Student: What chemical problem does this site on YncA, an L-amino acid N-acyltransferase from Bacteroidota, pose?

The target sequence is MSEIINSEIINASAADIVTIQDIAEKTWWPTYSPILTDVQIRYMLDAIYSTETLLNVIQGGSQHFILIKDEAGVQGFASYGPRPDERNVYKLHKIYVLPDNHGKGYGAQLVAEVKRRLKMQGIHTLDLNVNRHNKAREFYEKMGFTVIQEEDVPIGPYWMNDYVMRLTF

The starting 66-residue minibinder is MSEEEEIEEIRREIYRIIREGNGFFTKFRKILEEVKKKATSKKMKEFYKELRKEYAKLYLKYTGFA

Here is the predicted structure of the unmutated complex.
Amino acid sequence: MSEIINSEIINASAADIVTIQDIAEKTWWPTYSPILTDVQIRYMLDAIYSTETLLNVIQGGSQHFILIKDEAGVQGFASYGPRPDERNVYKLHKIYVLPDNHGKGYGAQLVAEVKRRLKMQGIHTLDLNVNRHNKAREFYEKMGFTVIQEEDVPIGPYWMNDYVMRLTF
Amino acid sequence: MSEEEEIEEIRREIYRIIREGNGFFTKFRKILEEVKKKATSKKMKEFYKELRKEYAKLYLKYTGFA
């Protein structure tokens, strides 16, 4: 019986935007500082996690946000949704867990919940983009994702140099 | 064909690709590469920058980075 960590996953809504922004701010800097310049990190946080952008993706329904919380509050989030340019494929668009909680399995729980929901919808393929220099690739490999291609994504004046990873389940 | 006519033809093609849905990020990136290769005039260079902004808006509307 695990009494060590009690956690639950819940749906997010527009009411959770500030929480999502706070987690993104706290996770992007340690994640990307070894990879990207500070100027690019600031630019991308402002572009991806602005209130307007998050409101549009949540209320427009293109991304479904889920939160993982424990006794200390919300500790991480993920978003998933259909790949807009490929049928029957979903994408884990975002997944970030506050650094103090690494090693508690929260990332794996978020992935597992997304998989569970997708199975119920008859979806069996989940993709993601991860920077080629991001150590999180090892985490995704342990979850069963494999690299299927490289993708250099132009974002304003910058690039994200990614692997596309795929999980079939 | 004038530069303005070429620009408008490219805009129509991008709109068509997005409406069709299948593979539109890949197709849009290919158009970006072709416009970059041809961008010798000031007008075409500005159009390329515009297209990169449009691509980023579209990308961030639908997806993101894990």
């Amino acid at each position: 019986m695990s009494e060590i960590i009690n956690s639950e996953i819940i749906n997010a809504s527009a009411a959770d935007i500030v929480t999502i922004q706070d987690i993104a701010e706290k996770t992007w800097w340690p994640t990307y500082s070894p990879i990207l310049t500070d100027v690019q990190i600031r630019y991308m946080l402002d572009a991806i996690y602005s209130t307007e952008t998050l409101l549009n993706v949540i209320q427009g329904g293109s991304q479904h946000f889920i939160l993982i919380k424990d006794e200390a509050g919300v500790q991480g989030f993920a978003s998933y949704g259909p790949r807009p340019d490929e049928r029957n494929v979903y994408k884990l668009h975002k997944i970030y867990v506050l650094p103090d909680n690494h090693g508690k399995g929260y990332g794996a729980q978020l992935v597992a919940e997304v998989k569970r929901r997708l199975k119920m919808q008859g979806i069996h393929t989940l993709d993601l983009n991860v920077n080629r220099h991001n150590k999180a690739r090892e985490f995704y490999e342990k979850m069963g994702f494999t690299v299927i291609q490289e993708e250099d994504v132009p974002i304003g004046p910058y690039w994200m140099n990614d692997y596309v990873m795929r999980l079939t389940f | 064909m004038s530069e303005e006519e070429e620009i408008e033809e490219i805009r129509r093609e991008i709109y068509r690709i997005i409406r069709e849905g299948n593979g539109f990020f890949t197709k849009f990136r290919k158009i970006l590469e072709e416009v970059k290769k041809k961008a010798t005039s000031k007008k075409m260079k500005e159009f390329y920058k515009e297209l990169r902004k449009e691509y980023a808006k579209l990308y961030l509307k639908y997806t993101g980075f894990a």

Tutor: A binder must cover greasy side chains, including the target's Met44, Ile48, Val153 and Ile155, while accommodating nearby charges and backbone groups that need hydrogen bonds. These binders have never been made or assayed; all structures and outcomes are computed. Residues I name are the binder's unless I assign them to the target.

Student: What does mutating alanine 66 to valine do?

Tutor: Predicted affinity is about the same, so the start remains the working design. This terminal residue keeps its backbone hydrogen bond to target Asn129 and gains packing against target residues including Leu92, Ile95 and Leu128. There is apparently room for valine, but filling it brings no clear benefit.

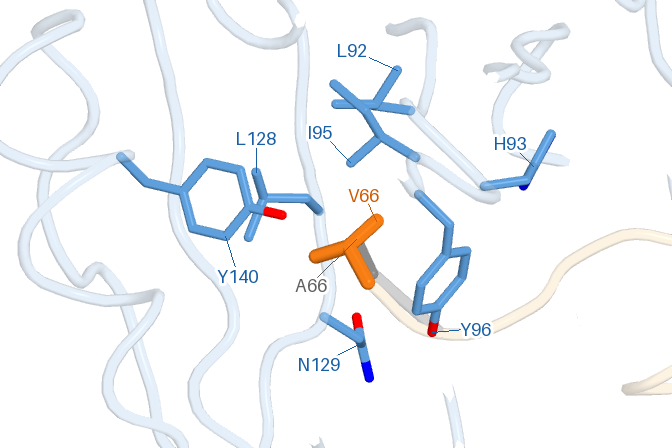
Alanine 66 to valine, with the old side chain gray, the new one orange, and target residues, including Leu92, Ile95 and Asn129, blue. In every panel, a dashed line is a polar contact in that particular model; the text goes by what most predictions agree on, which may be fewer bonds.

Student: And arginine 29 to lysine with alanine 66 to proline?

Tutor: Predicted affinity is far lower, with no reliable binding arrangement. Arg29, in helix 2, normally forms a salt bridge with target Glu151. Lysine keeps the charge but has less reach, while proline lacks the backbone NH that may bond to target Asn129. Either could be responsible.

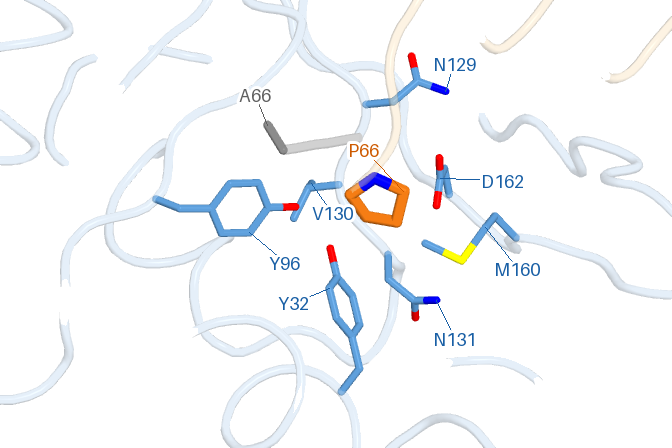
Alanine 66 to proline, overlaid on the earlier design's pose, near target Tyr96, Asn129 and Val130.

Student: What about threonine 63 to glycine?

Tutor: This variant has higher predicted affinity and becomes the working design. Threonine, late in helix 3, packs and hydrogen-bonds with target Lys91 and His93. Glycine bonds through its backbone to target Gln63 and His93, while Lys61 and Phe65 gain contacts. Removing the branched side chain may let this end settle more comfortably.

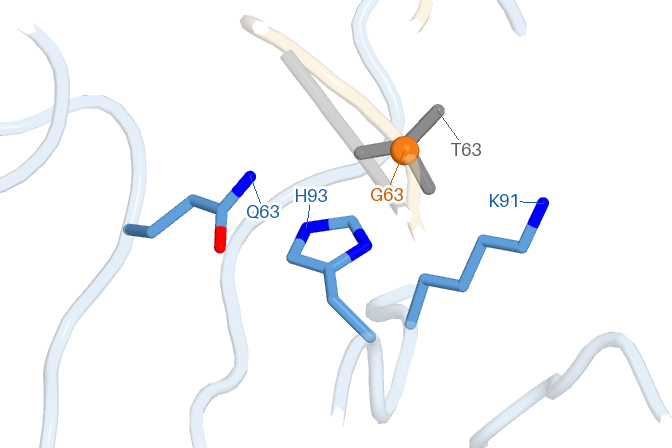
Threonine 63 to glycine beside target Gln63, Lys91 and His93.

Student: Phenylalanine 24 to histidine with phenylalanine 65 to methionine?

Tutor: The pair gives much lower predicted affinity and cannot be placed confidently. In the working design, Phe24 rests against target Pro84 and Asp85, and Phe65, in the tail, nestles among target Met44, Ile48, Val153 and Met160. A more polar ring and a flexible chain may fit those surfaces poorly.

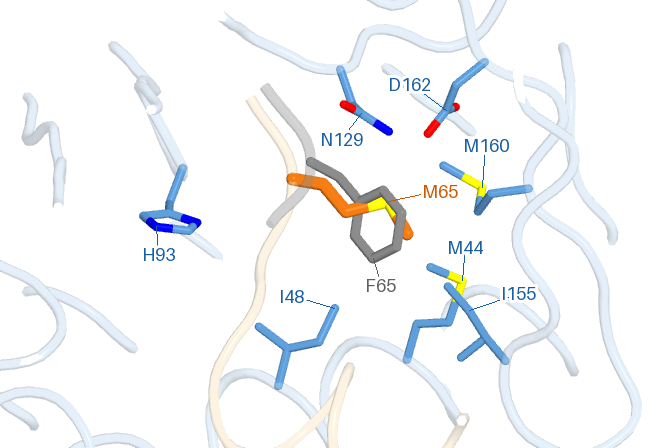
Phenylalanine 65 to methionine among target Met44, Ile48 and Met160.

Student: Tyrosine 55 to glutamate with phenylalanine 65 to tyrosine?

Tutor: Predicted affinity falls sharply, leaving no trustworthy pose. Glutamate replaces the helix 3 ring lying against target Pro154 with a charge, and tyrosine brings a hydroxyl into a largely greasy pocket. Both are plausible costs.

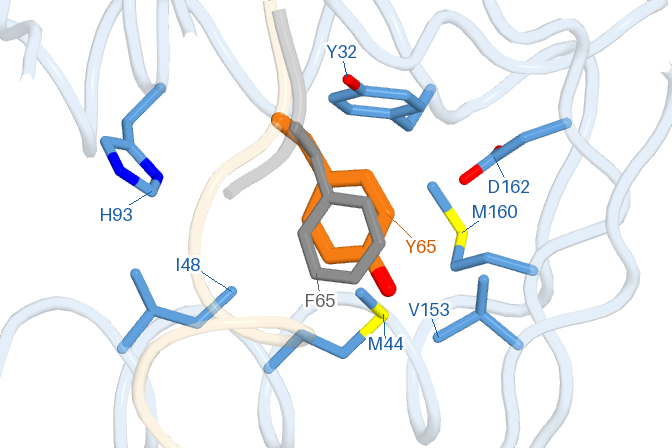
Phenylalanine 65 to tyrosine near target Met44, Ile48 and Val153.

Student: How about phenylalanine 24 to valine with tyrosine 55 to lysine?

Tutor: Again predicted affinity is far lower, and the new contacts are uncertain. Both original rings lie against target prolines, Pro84 and Pro154 respectively. Aromatic faces pair well with proline, so losing that packing may explain the result.

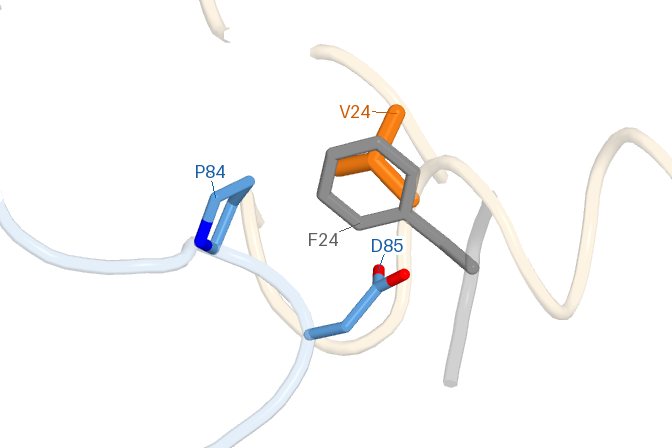
Phenylalanine 24 to valine beside target Pro84 and Asp85.

Student: Glycine 23 to lysine with tyrosine 59 to glutamine?

Tutor: Much lower predicted affinity follows, without a dependable structure. Gly23 makes a backbone hydrogen bond to target Asp85 from a loop. Tyr59 bonds to target Lys91 and Asn129 and covers target Val153. Glutamine may lack the necessary ring surface, though neither mutation is isolated.

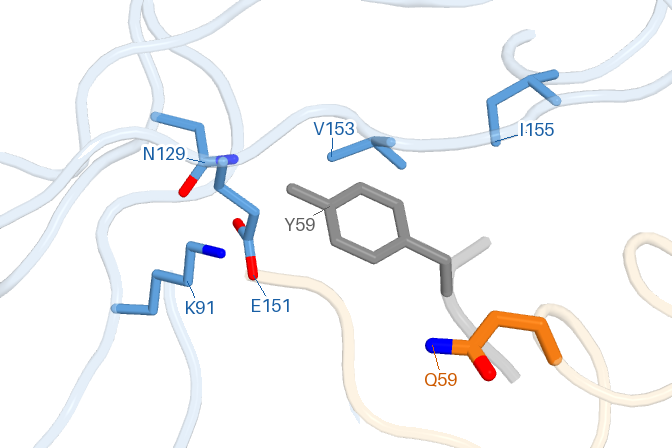
Tyrosine 59 to glutamine, overlaid on the earlier design's pose, near target Lys91, Asn129 and Val153.

Student: What about lysine 49 to methionine with leucine 60 to isoleucine?

Tutor: Predicted affinity is higher, and both mutations join the working design. Position 49 has no lasting target contact either way. Ile60 keeps leucine's packing against target Ala47 and Ile48 and also reaches target Ile155, although Phe65 loses some packing. Isoleucine's branching may suit this patch, but the gain belongs to the pair.

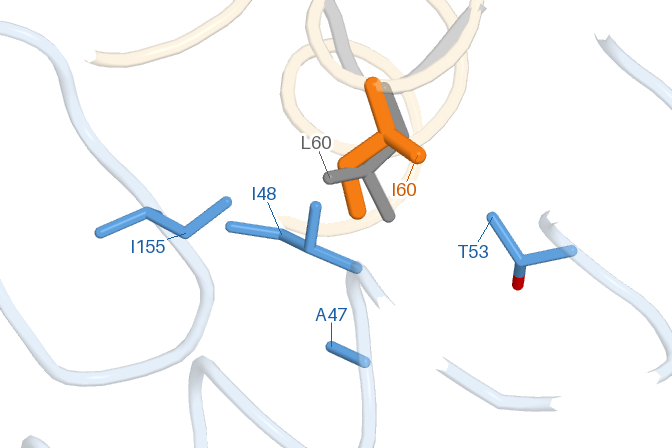
Leucine 60 to isoleucine among target Ala47, Ile48 and Ile155.

Student: Tyrosine 59 to threonine with tyrosine 62 to glutamine?

Tutor: This variant is far lower in predicted affinity, and its placement is unresolved. Helix 3 loses the Tyr59 ring over target Val153 and the Tyr62 ring against target Ser62 and Pro84. Smaller polar residues probably cannot cover the same surface.

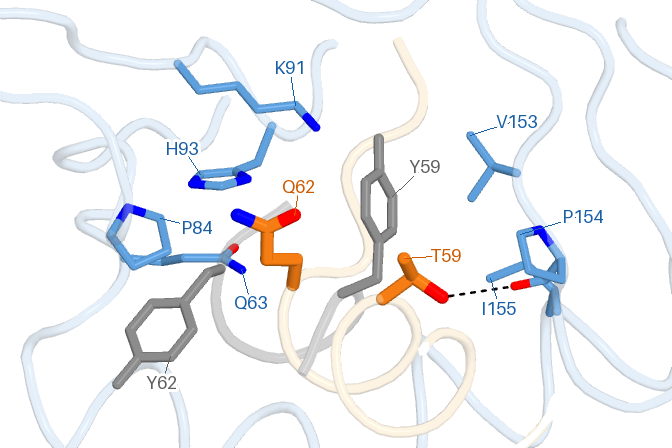
Tyrosine 59 to threonine and tyrosine 62 to glutamine near target Pro84, Lys91 and Val153.

Student: Glycine 23 to arginine with phenylalanine 25 to leucine?

Tutor: Predicted affinity hardly moves, so neither is kept. Arg23 trades glycine's backbone bond for packing against target Asp85, and Leu25 still touches target Pro84. Phe24 and Thr26 gain hydrogen bonds to target Asp85, perhaps offsetting the loss of Arg29's salt bridge.

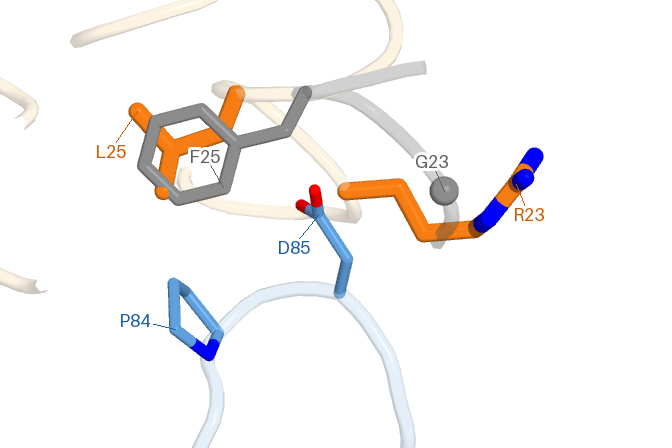
Glycine 23 to arginine and phenylalanine 25 to leucine beside target Pro84 and Asp85.

Student: And asparagine 22 to histidine with tyrosine 48 to phenylalanine?

Tutor: Together they lower predicted affinity. Loop position 22 only grazes target Asp85 before and after, and position 48 loses a faint contact with target Trp159. These small differences do not explain the decline.

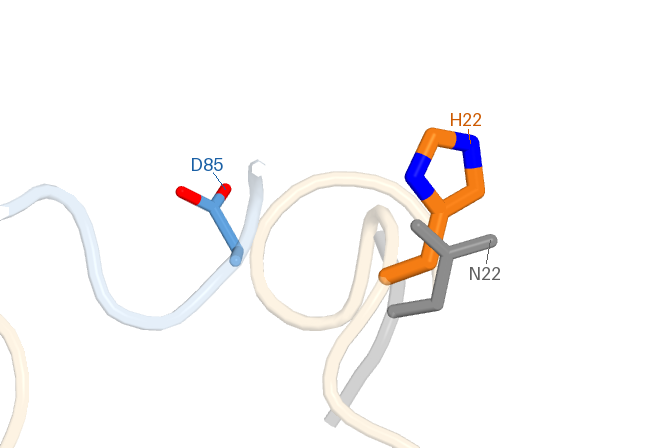
Asparagine 22 to histidine near target Asp85.

Student: Lysine 61 to leucine with phenylalanine 65 to tyrosine?

Tutor: Predicted affinity is much lower. Leu61 loses lysine's packing and backbone bond with target Ser62. Tyr65 retains its backbone bonds but exchanges target Val153 for target Trp28. Both variants containing Tyr65 fare badly, suggesting a cost for burying its hydroxyl, though each carries another mutation.

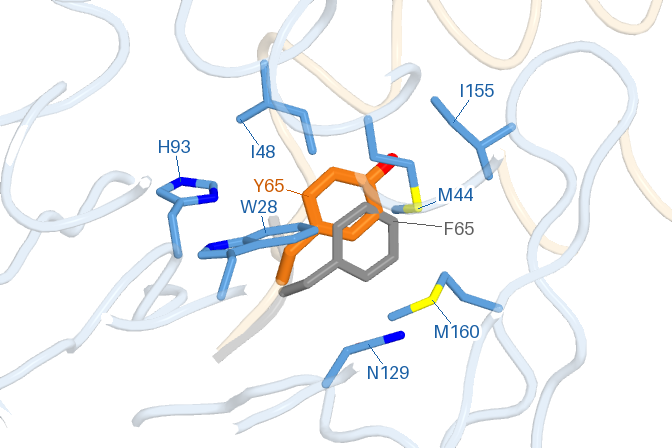
Phenylalanine 65 to tyrosine among target Trp28, Met44, Ile48 and Met160.

Student: Threonine 26 to glutamate with tyrosine 59 to tryptophan?

Tutor: Predicted affinity rises, and the working design takes both. Position 26 makes no persistent target contact before or after. Trp59 gives up tyrosine's hydrogen bonds and packs against target Asn129 and Val153. Arg29 and Phe65 gain packing, while Lys61 and Gly63 lose backbone bonds. The broader ring may outweigh those losses, although glutamate could contribute indirectly.

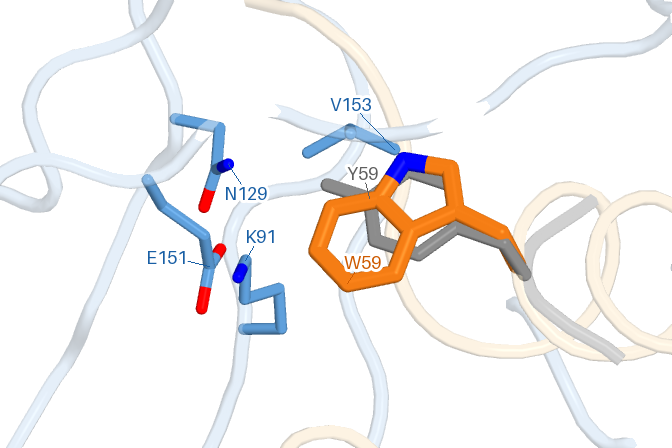
Tyrosine 59 to tryptophan beside target Lys91, Asn129 and Val153.

Student: What does asparagine 22 to aspartate do?

Tutor: It leaves predicted affinity essentially unchanged and is not adopted. Either residue merely brushes target Asp85, perhaps too loosely for the added negative charge to matter.

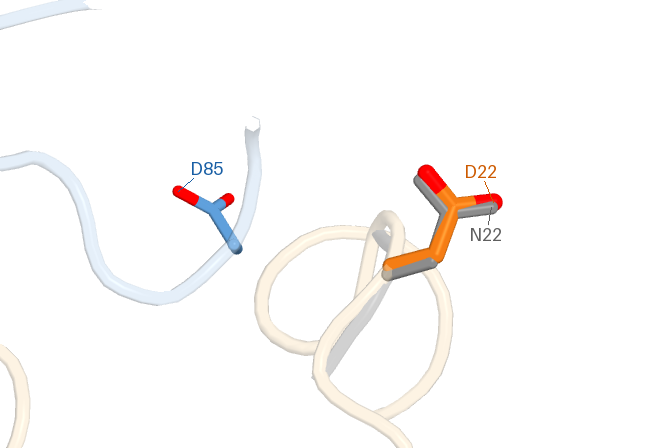
Asparagine 22 to aspartate near target Asp85.

Student: Isoleucine 14 to valine with alanine 56 to methionine?

Tutor: Predicted affinity stays level, and the working design stands. Position 14, in helix 1, has no steady target partner. Met56 keeps alanine's contact with target Ile155 and adds target Tyr43, but Ile60 loses its own contact with target Ile155, possibly an even trade.

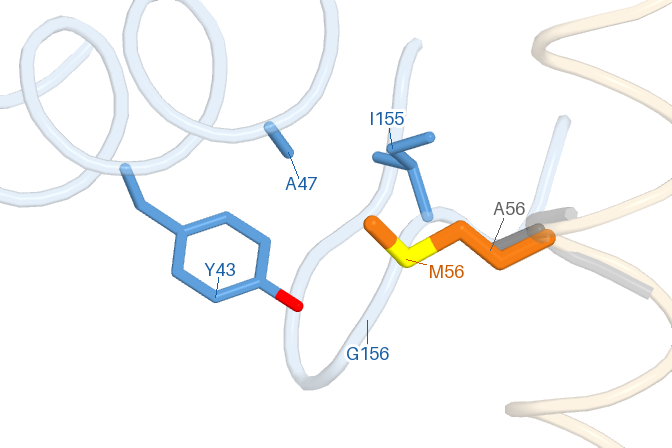
Alanine 56 to methionine near target Tyr43, Ala47 and Ile155.

Student: Phenylalanine 24 to valine with phenylalanine 65 to valine?

Tutor: Predicted affinity is far lower, and no convincing pose emerges. Valine is hydrophobic but probably too short to replace a ring against target Pro84, in the pocket lined by target Met44 and Met160, or both.

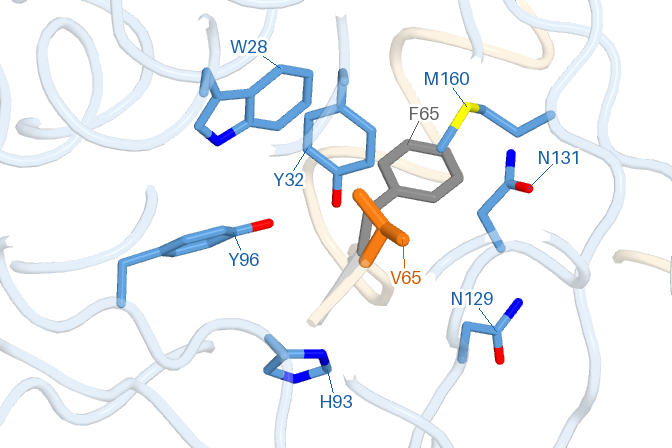
Phenylalanine 65 to valine near target Trp28, His93 and Met160.

Student: Isoleucine 10 to valine with alanine 56 to methionine?

Tutor: There is no appreciable change in predicted affinity, so neither carries forward. Position 10 stays outside the interface. Met56 reaches target Tyr43 and Gly156 as well as target Ile155, which Ile60 again relinquishes. Extra bulk here seems merely tolerated.

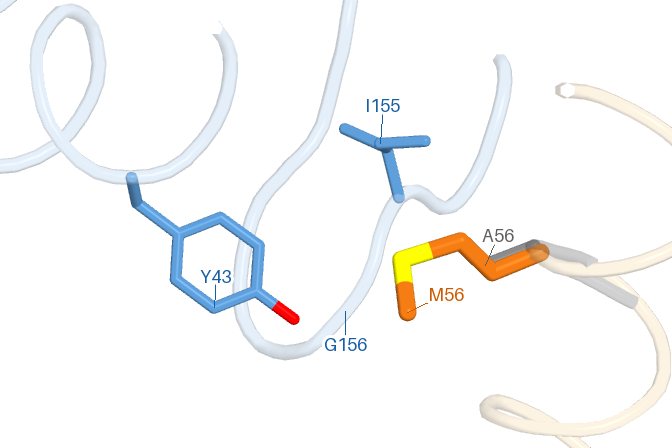
Alanine 56 to methionine beside target Tyr43, Ile155 and Gly156.

Student: Which design comes out best overall?

Tutor: The one combining threonine 26 to glutamate, lysine 49 to methionine, tyrosine 59 to tryptophan, leucine 60 to isoleucine and threonine 63 to glycine. Its predicted affinity is far higher than the start's, and its interface is modelled confidently.

Its sequence is MSEEEEIEEIRREIYRIIREGNGFFEKFRKILEEVKKKATSKKMKEFYMELRKEYAKLWIKYGGFA

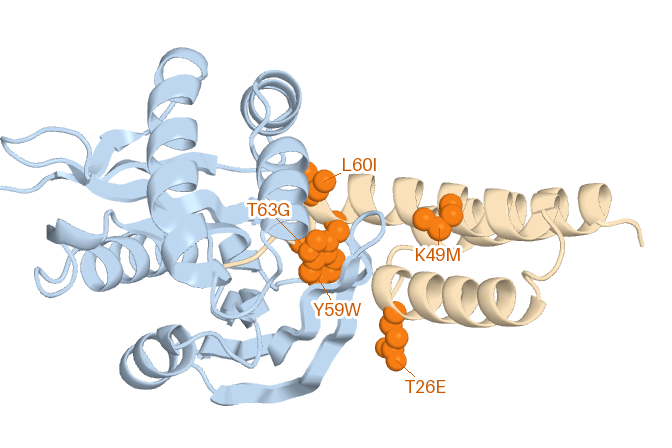
The whole final complex, with the target pale blue, the binder pale orange, and side chains that differ from the start as orange spheres.

Student: So what does this target want from a binder?

Tutor: The predictions favor hydrophobic packing from helix 3 and the tail. Phe65 fills the greasy pocket, while the tail's backbone bonds to target His93, Tyr96 and Asn129. Glycine is preferred over threonine at 63. Tryptophan at 59 and isoleucine at 60 are favored too, each with a companion mutation. Rings at 24, 55 and 62 cover target prolines, Arg29 pairs with target Glu151, and Arg52 bonds to the backbone of target Gly156 and Tyr158.

The predictions argue against replacing those rings or the one at 59 with smaller or more polar residues, changing Phe65, or putting proline at 66, though all these warnings rest on paired mutations. Extra bulk at 56 or 66 adds contacts without clearly raising predicted affinity.